Study Guide: How a Small Binder Meets the Protein KIN Homolog

The target is a protein KIN homolog from Eumetazoa; the sequence shown may be only one domain of it.

Target sequence: GQRQLLLASENPQQFMDYFSEEFRNDFLELLRRRFGTKRVHNNIVYNEYISHREHIHMNATQWETLTDFTKWLGREGLCKVDETPKGWYIQYIDRDPETIRRQLELEKKKK

The starting design is an 86-residue minibinder.

Starting design: SKIEALKAFREFLLERIKRSGASREDFIYSAIDFAKPVRLVARAEGGSVEVPSEEEIRARFEAAKSPEERIKAFREITDEFIRALQ

In silico complex, binder last:
Amino acid sequence: GQRQLLLASENPQQFMDYFSEEFRNDFLELLRRRFGTKRVHNNIVYNEYISHREHIHMNATQWETLTDFTKWLGREGLCKVDETPKGWYIQYIDRDPETIRRQLELEKKKK
Amino acid sequence: SKIEALKAFREFLLERIKRSGASREDFIYSAIDFAKPVRLVARAEGGSVEVPSEEEIRARFEAAKSPEERIKAFREITDEFIRALQ
């Protein structure tokens, strides 16, 4: 037997998957916390994200570029994304039912 | 093994750095990133490991003027991380 050793040695993917999940979660939390559901340029969010000492660099993730990650966020339905001549813009999609209900109540109050 | 997985992940990082232009900052941040998998492996084995601080890693790359020197420094630093597990 070499089969168990090959499975262990074939698992560098686990580290990339770990970093990809942490990057996605940290990026989305920053986006939600700082910008809510407002439309914002992805570079603005990313530049703030990388200003933290313990941020994860994209080289360790499945996404080679911020653009690749942005497109992925759109495909997964995690953000609304759009391309402009000035780059990509993103909007966090908040699917929490309580947040949706609260926003509908606020819209009823506007004049 | 987990050590072999770490070595494979290092090679993945090196290929990404080379494709992105091999800047000194890319090497520094990738070395800092590599410390996390090393800590995870140490913790999974019931221990801990001390790795160099960001400042120490930056100092190691300050003298590396060429891509070849940066690759060598990166391998040396990550080998130190891996040896600390063994």

The starting design lies on the target mainly through its first two helices. In helix 1, binder residues A5, L6 and F9 rest on the target's F15, and F9 also reaches M16, F19 and A60. Further along, binder R16 hydrogen-bonds to the backbone of the target's N59 and T61, while binder R19 forms a salt bridge with the target's E64. In helix 2, binder Y29 lies against the target's H57, K36 and P37 meet F19, L40 meets Y18, and V41 meets F15.

The structures are computed, and so is every verdict on binding, which reflects how a structure prediction model rated the interface; nothing here was measured. Each design below starts from the best design so far, and its mutations are kept only if it becomes the new best.

1. What does S30D do? Binder S30, in helix 2, only grazes the target's N59. The mutation replaces a small neutral side chain with an acidic one. Result: the modelled interface improves, and S30D is carried forward. D30 now hydrogen-bonds to the target's H57 and N59, and binder D26 gains a hydrogen bond to H57 as well. As the only mutation here, S30D gets the credit; a likely reason is that an acid pairs well with a histidine.

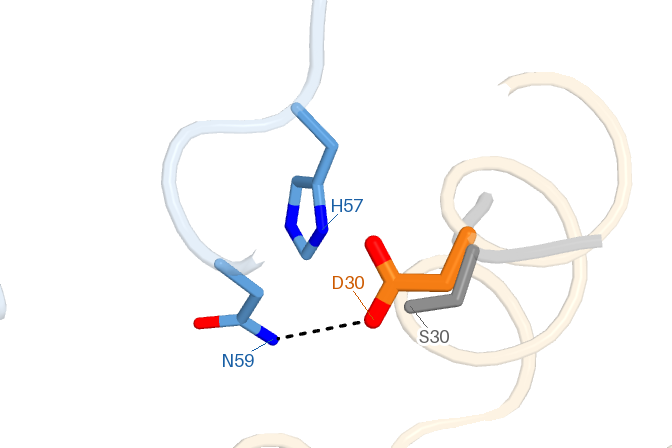
Close-up of S30D near the target's H57 and N59, with the old side chain in gray, the new one in orange and the target's residues in blue. The close-ups each come from a single predicted structure, whose polar contacts are dashed; some don't hold up in repeat predictions, and the text doesn't count them.

2. What do F12I and D33W do together? Binder F12, in helix 1, touches the target's M16 and A60. Binder D33, in helix 2, lies on F19 and hydrogen-bonds to the backbone of H57. Result: this design is predicted to bind better and becomes the best design so far. I12 now meets the target's P12, and W33 covers F19, H57 and A60. Binder D26 loses its contacts with H57. The contacts show a hydrogen bond traded for broader aromatic packing, but not which mutation helps.

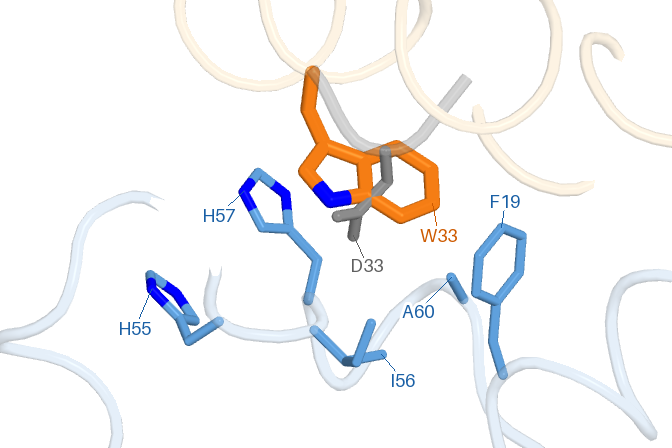
Close-up of D33W, with the target's F19, H55, I56, H57 and A60.

3. What do L6Q and F9L do together? Both residues sit in helix 1. Binder L6 lies on the target's F15, and binder F9 touches P12, F15, M16, F19 and A60 or most of that group. Result: predicted binding is far weaker, so both mutations are dropped. The model cannot place either new side chain reliably, which leaves no contacts to read. One plausible reason is that polar glutamine suits the greasy surface of F15 poorly; the share owed to F9L is unknown.

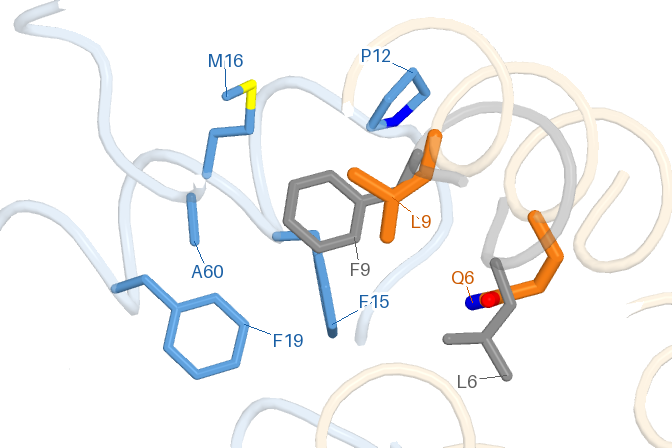
Close-up of L6Q and F9L, with the target's P12, F15, M16, F19 and A60.

4. What do W33N, K36R and V51L do together? In helix 2, binder W33 lies on the target's F19, H57 and A60, while binder K36 touches F19 and I56 and forms a salt bridge with E54. Binder V51, in a loop, has no steady contact with the target. Result: the modelled interface improves, and all three mutations are kept. N33 hydrogen-bonds to the backbone of the target's H55 and H57. R36 does the same with E54 and also reaches Y18, while L51 still touches nothing steadily. Polar side chains probably suit this exposed backbone, though the three effects cannot be separated.

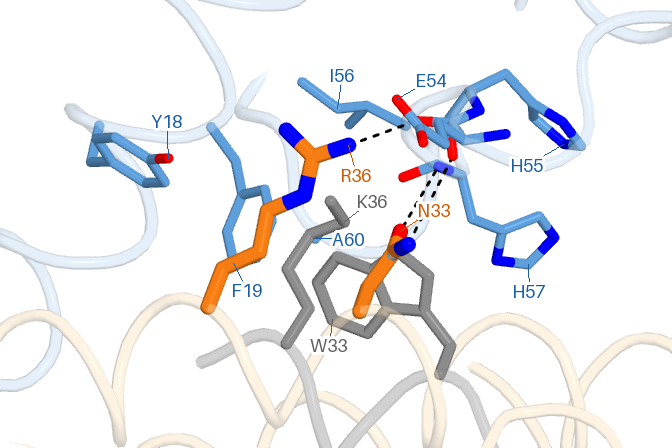
Close-up of W33N and K36R, with the target's Y18, F19, E54, H55, I56, H57 and A60.

5. What do A5D, R16P and E54A do together? In helix 1, binder A5 rests on the target's E10 and F15, and binder R16 touches N59 and hydrogen-bonds to the backbone of N59 and T61. In helix 3, binder E54 forms a salt bridge with the target's R53. Result: the combination is predicted to be very harmful and is set aside. D5 gains a hydrogen bond to the target's Q14, but P16 has no steady contact and A54 just brushes R53. Binder R19 also loses its salt bridge with E64. Proline cannot supply arginine's side-chain hydrogen bonds, which may explain part of the loss.

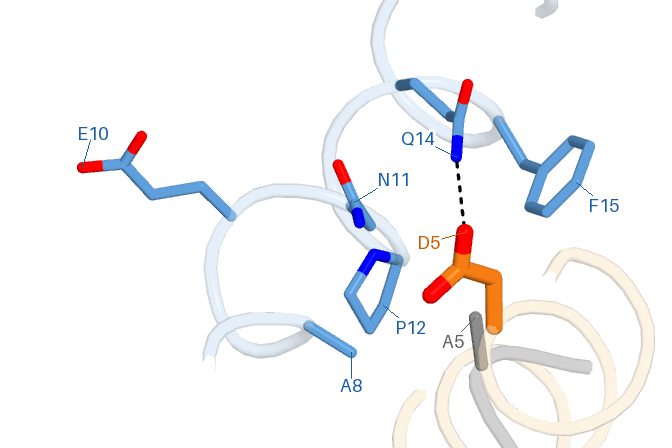
Close-up of A5D, with the target's A8, E10, N11, P12, Q14 and F15.

6. What does R16K do alone? Binder R16, in helix 1, still touches the target's N59 and hydrogen-bonds to the backbone of N59 and T61. Result: the mutation is predicted to be harmless, with binding about the same, so the best design so far keeps R16. K16 makes the same contacts. Both side chains are long and positively charged, which probably explains why they are interchangeable here.

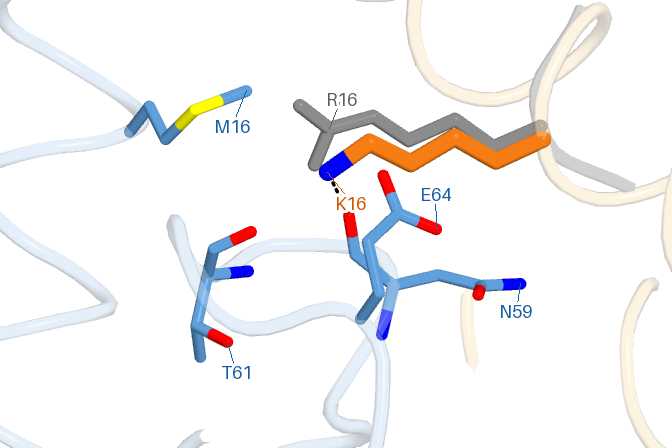
Close-up of R16K, with the target's M16, N59, T61 and E64.

7. What do F9M and I17E do together? Both sit in helix 1. Binder F9 nestles among the target's P12, F15, M16, F19 and A60, while binder I17 has only a slight contact with N59. Result: the modelled interface deteriorates sharply, and neither mutation is kept. Neither new side chain has a dependable position. Methionine is greasy but lacks phenylalanine's aromatic ring, a possible reason for the loss, although I17E may contribute too.

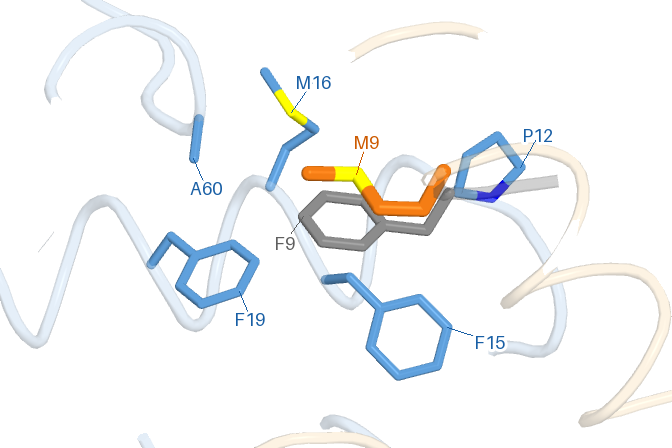
Close-up of F9M, with the target's P12, F15, M16, F19 and A60.

8. What does R16L do alone? The arginine being replaced in helix 1 lies on the target's N59 and hydrogen-bonds to the backbone of N59 and T61. Result: this design is predicted to bind far worse, and R16 stays. The placement of L16 is too uncertain to interpret. Here the mutation stands alone, so the loss belongs to it; leucine has no polar group with which to replace arginine's hydrogen bonds.

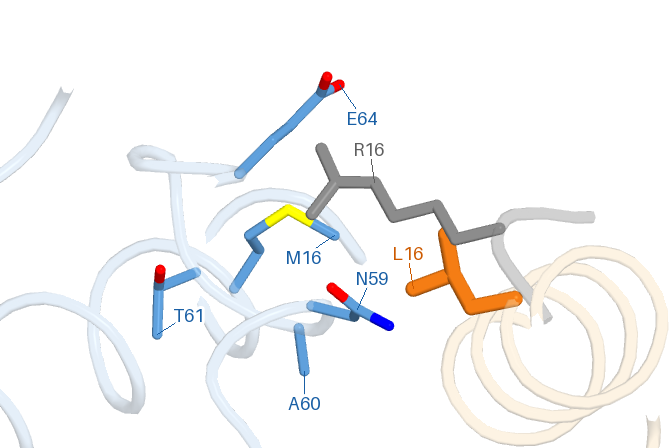
Close-up of R16L, with the target's M16, N59, A60, T61 and E64.

9. What do S1N, D30N and P37Y do together? Binder S1, in a loop, uses its own backbone to hydrogen-bond to the target's E10. In helix 2, binder D30 touches and hydrogen-bonds to H57 and N59, and binder P37 lies on F15 and F19. Result: predicted binding is far weaker, and all three are rejected. N1 and N30 keep only faint contacts with their old partners, while Y37 shifts to F19 and A60. Losing the negative charge at position 30 may weaken the pairing with H57, but the other mutations could matter as much.

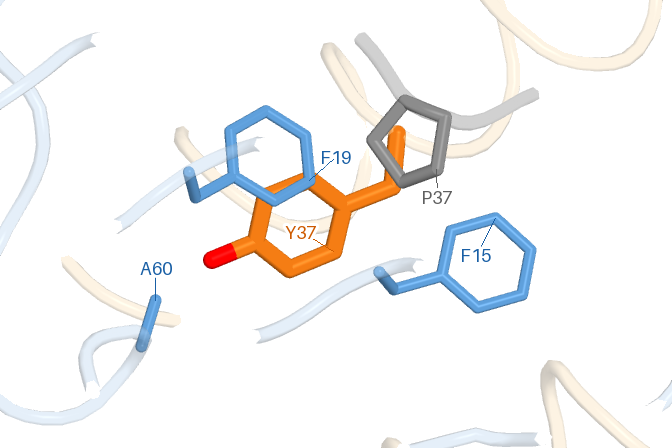
Close-up of P37Y, with the target's F15, F19 and A60.

10. What do R19H and P37V do together? Binder R19, in helix 1, forms a salt bridge with the target's E64. Binder P37, in helix 2, rests on F15 and F19. Result: the pair is predicted to be very harmful, and the best design so far is unchanged. H19 has no steady contact with the target, whereas V37 still meets F15 and F19. Histidine is shorter than arginine and less reliably charged, so the lost salt bridge is a likely factor.

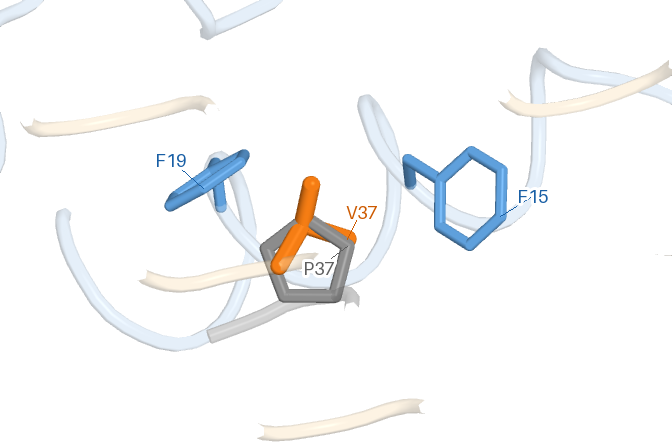
Close-up of P37V, with the target's F15 and F19.

11. What do F9I and R36F do together? Binder F9, in helix 1, sits among the target's P12, F15, M16, F19 and A60. Binder R36, in helix 2, touches Y18, F19 and I56 and hydrogen-bonds to the backbone of E54. Result: the modelled interface deteriorates greatly, and both original residues stay. Neither replacement is placed with confidence. Isoleucine lacks the aromatic ring and phenylalanine lacks the positive charge; either loss could be responsible.

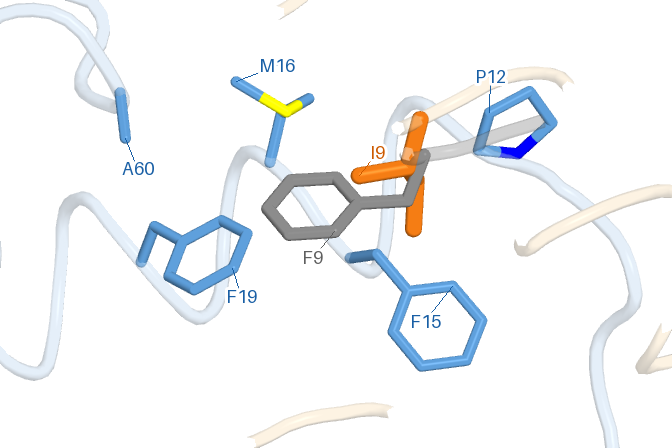
Close-up of F9I, with the target's P12, F15, M16, F19 and A60.

12. What do R16K and P37A do together? Binder R16, in helix 1, hydrogen-bonds to the backbone of the target's N59 and T61. Binder P37, in helix 2, lies on F15 and F19. Result: this design is predicted to bind better, and both mutations are carried forward. K16 and A37 keep the contacts of the residues they replace, while binder N33 gains A60 but loses F19. Since R16K alone made no difference on this same background, P37A is the likelier source of the gain. The contacts themselves do not explain it.

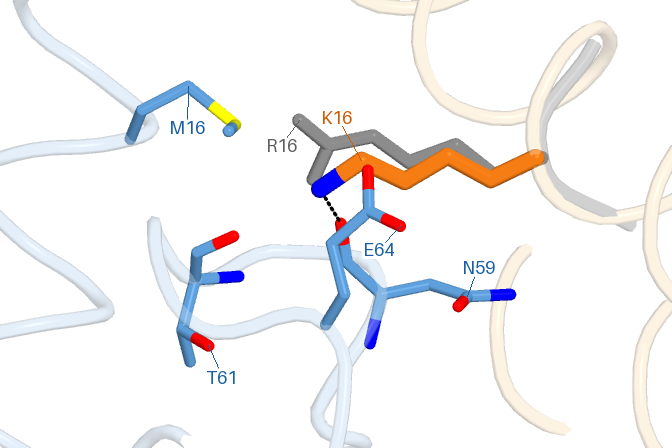
Close-up of R16K, with the target's M16, N59, T61 and E64.

13. What do L6V, Y29F and R36I do together? Binder L6, in helix 1, rests on the target's F15. In helix 2, binder Y29 touches H55 and H57, and binder R36 lies on F19 and hydrogen-bonds to the backbone of E54 and H55. Result: predicted binding is weaker, so none of the three is adopted. V6 and F29 keep their predecessors' contacts, but I36 keeps only F19. Isoleucine cannot form arginine's side-chain hydrogen bonds, which is the clearest visible loss.

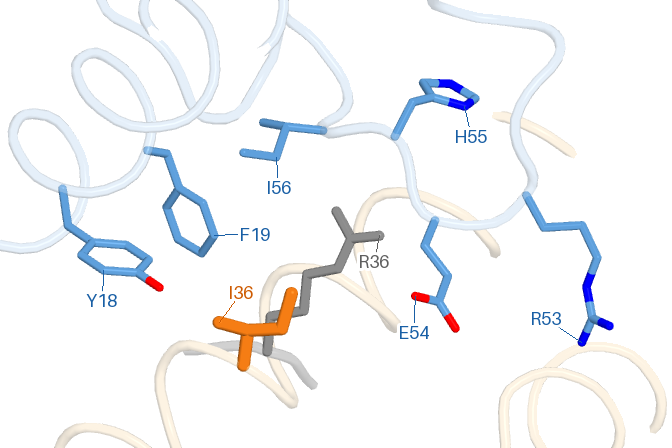
Close-up of R36I, with the target's Y18, F19, R53, E54, H55 and I56.

14. What do A5I, R36Y and E54D do together? Binder A5, in helix 1, touches the target's E10 and F15. Binder R36, in helix 2, lies on F19 and hydrogen-bonds to the backbone of E54 and H55. Binder E54, in helix 3, makes slight contact with R53. Result: the modelled interface becomes much worse, and the mutations are discarded. I5 adds contact with P12, Y36 touches F19 and I56 without the backbone hydrogen bonds, and D54 changes little. Binder D26 also loses H57. Swapping arginine's charge for a neutral ring may contribute.

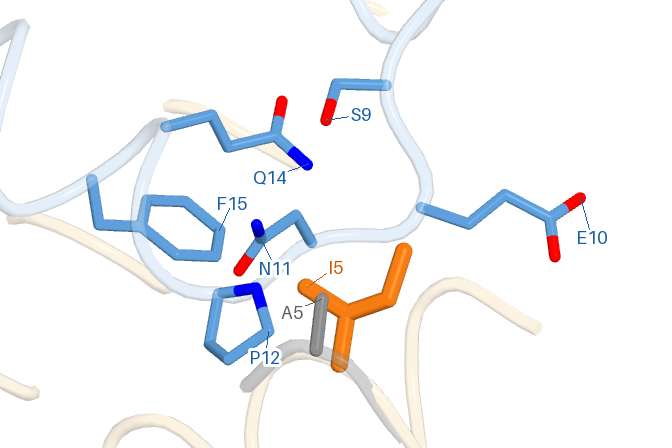
Close-up of A5I, with the target's S9, E10, N11, P12, Q14 and F15.

15. What do L13F and D26S do together? Binder L13, in helix 1, lies on the target's N59 and A60. Binder D26, in helix 2, touches and hydrogen-bonds to H57. Result: the pair is predicted to be harmful, and the best design so far stands. F13 still meets N59 and A60, but S26 has no steady contact. Serine is smaller than aspartate and uncharged, a plausible reason for losing H57, though L13F may also play a part.

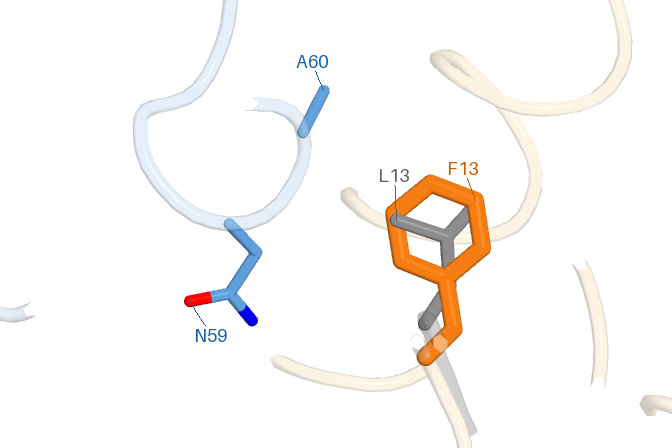
Close-up of L13F, with the target's N59 and A60.

16. What do K16N, N33E and V41E do together? Binder K16, in helix 1, hydrogen-bonds to the backbone of the target's N59 and T61. In helix 2, binder N33 hydrogen-bonds to the backbone of H57 and touches A60, and binder V41 rests on F15. Result: this design is predicted to bind far worse, and none of its mutations survives. N16 loses the hydrogen bond to T61, and E33 loses the one to H57. E41 still lies on F15, where a charged group probably fits poorly against an aromatic ring.

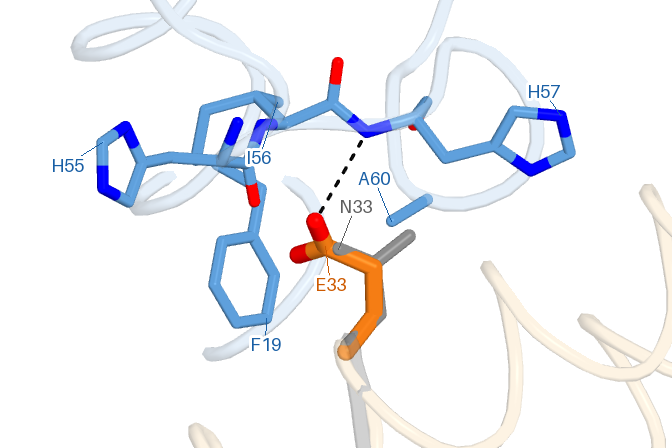
Close-up of N33E, with the target's F19, H55, I56, H57 and A60.

17. What do R36Y and V41W do together? Both sit in helix 2. Binder R36 lies on the target's F19 and hydrogen-bonds to the backbone of E54 and H55, and binder V41 rests on F15. Result: predicted binding is much weaker, and R36 and V41 remain. Y36 forms a hydrogen bond to Y18 but none to E54 or H55; W41 still meets F15. The loss of arginine's charge and backbone hydrogen bonds is a likely cause, with the effect of the larger W41 unresolved.

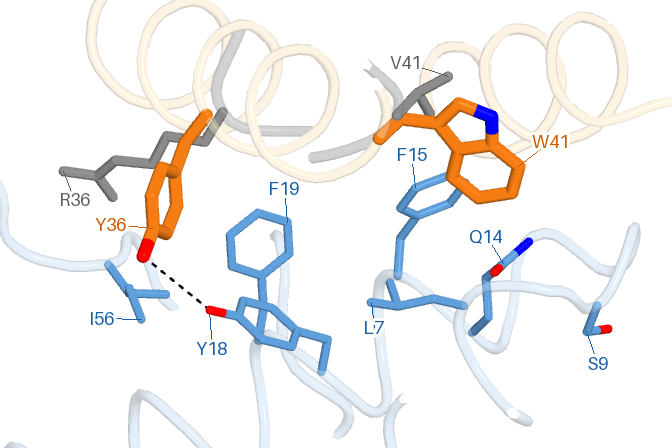
Close-up of R36Y and V41W, with the target's L7, S9, Q14, F15, Y18, F19 and I56.

18. What do S23K, Y29G and E54I do together? Binder S23, in a loop, has no steady contact with the target. Binder Y29, in helix 2, lies on H55 and H57, and binder E54, in helix 3, lightly meets R53. Result: the modelled interface improves, and all three mutations are kept. K23 still touches nothing steadily, and G29 has only a trace of contact with H57. I54 now lies on the target's R53 and E54, and binder E55 gains a salt bridge with R53. These new contacts may outweigh the loss at position 29, but the design does not show which mutation matters.

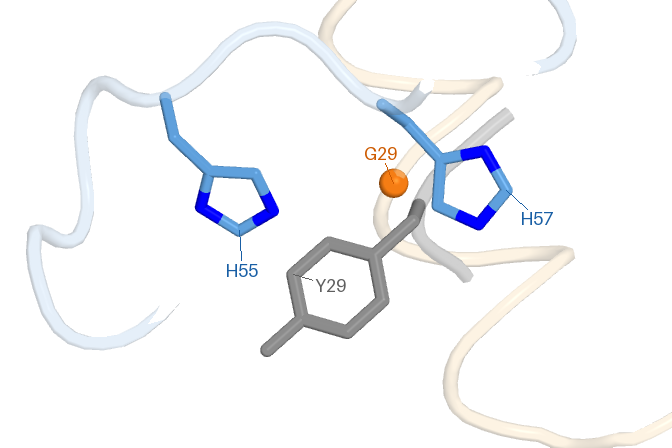
Close-up of Y29G, with the target's H55 and H57.

Design 18 is the overall best, and it is predicted to bind far better than the starting design.

Final design: SKIEALKAFREILLEKIKRSGAKREDFIGDAINFARAVRLVARAEGGSVELPSIEEIRARFEAAKSPEERIKAFREITDEFIRALQ

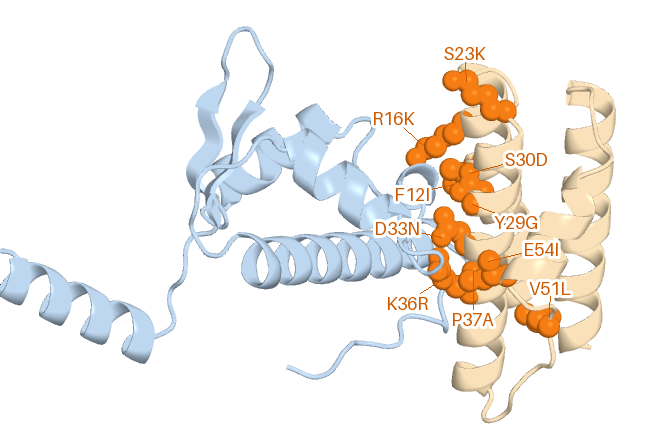
The whole final complex, with the target in pale blue, the binder in pale orange and the side chains that differ from the start as orange spheres.

What does this target want from a binder? The predictions favor a greasy patch in the middle with polar and charged contacts around it.

For the patch formed by the target's P12, F15, M16, F19 and A60, they favor phenylalanine at binder position 9. Leucine, methionine and isoleucine all fail there, though always beside another mutation. Leucine at 6, alanine at 5 and valine at 41 also remain in the best design, and every combination that changes them does worse. At 37, alanine appears to suit the site, while the designs with tyrosine or valine fail.

At the target's N59 and T61, the predictions favor a long, positively charged side chain at binder position 16. Arginine and lysine score alike, and leucine alone is very harmful. Nearby, arginine at 19 pairs with the target's E64, and the one design that replaces it fares far worse.

Around the target's H57, they favor aspartate at 30, the best-isolated gain of all, and probably at 26. Asparagine at 33 fits the backbone here. Arginine at 36 reaches the backbone of E54 and H55, and no design that replaces it with phenylalanine, isoleucine or tyrosine succeeds.

What should be avoided? The predictions warn against removing the charge at 16, 19 or 36, and against placing polar or charged groups against F15. Most of these warnings come from combined mutations, so only the verdicts on 16 and 30 rest on single changes. The benefit of glycine at 29 and isoleucine at 54 remains shared and unexplained.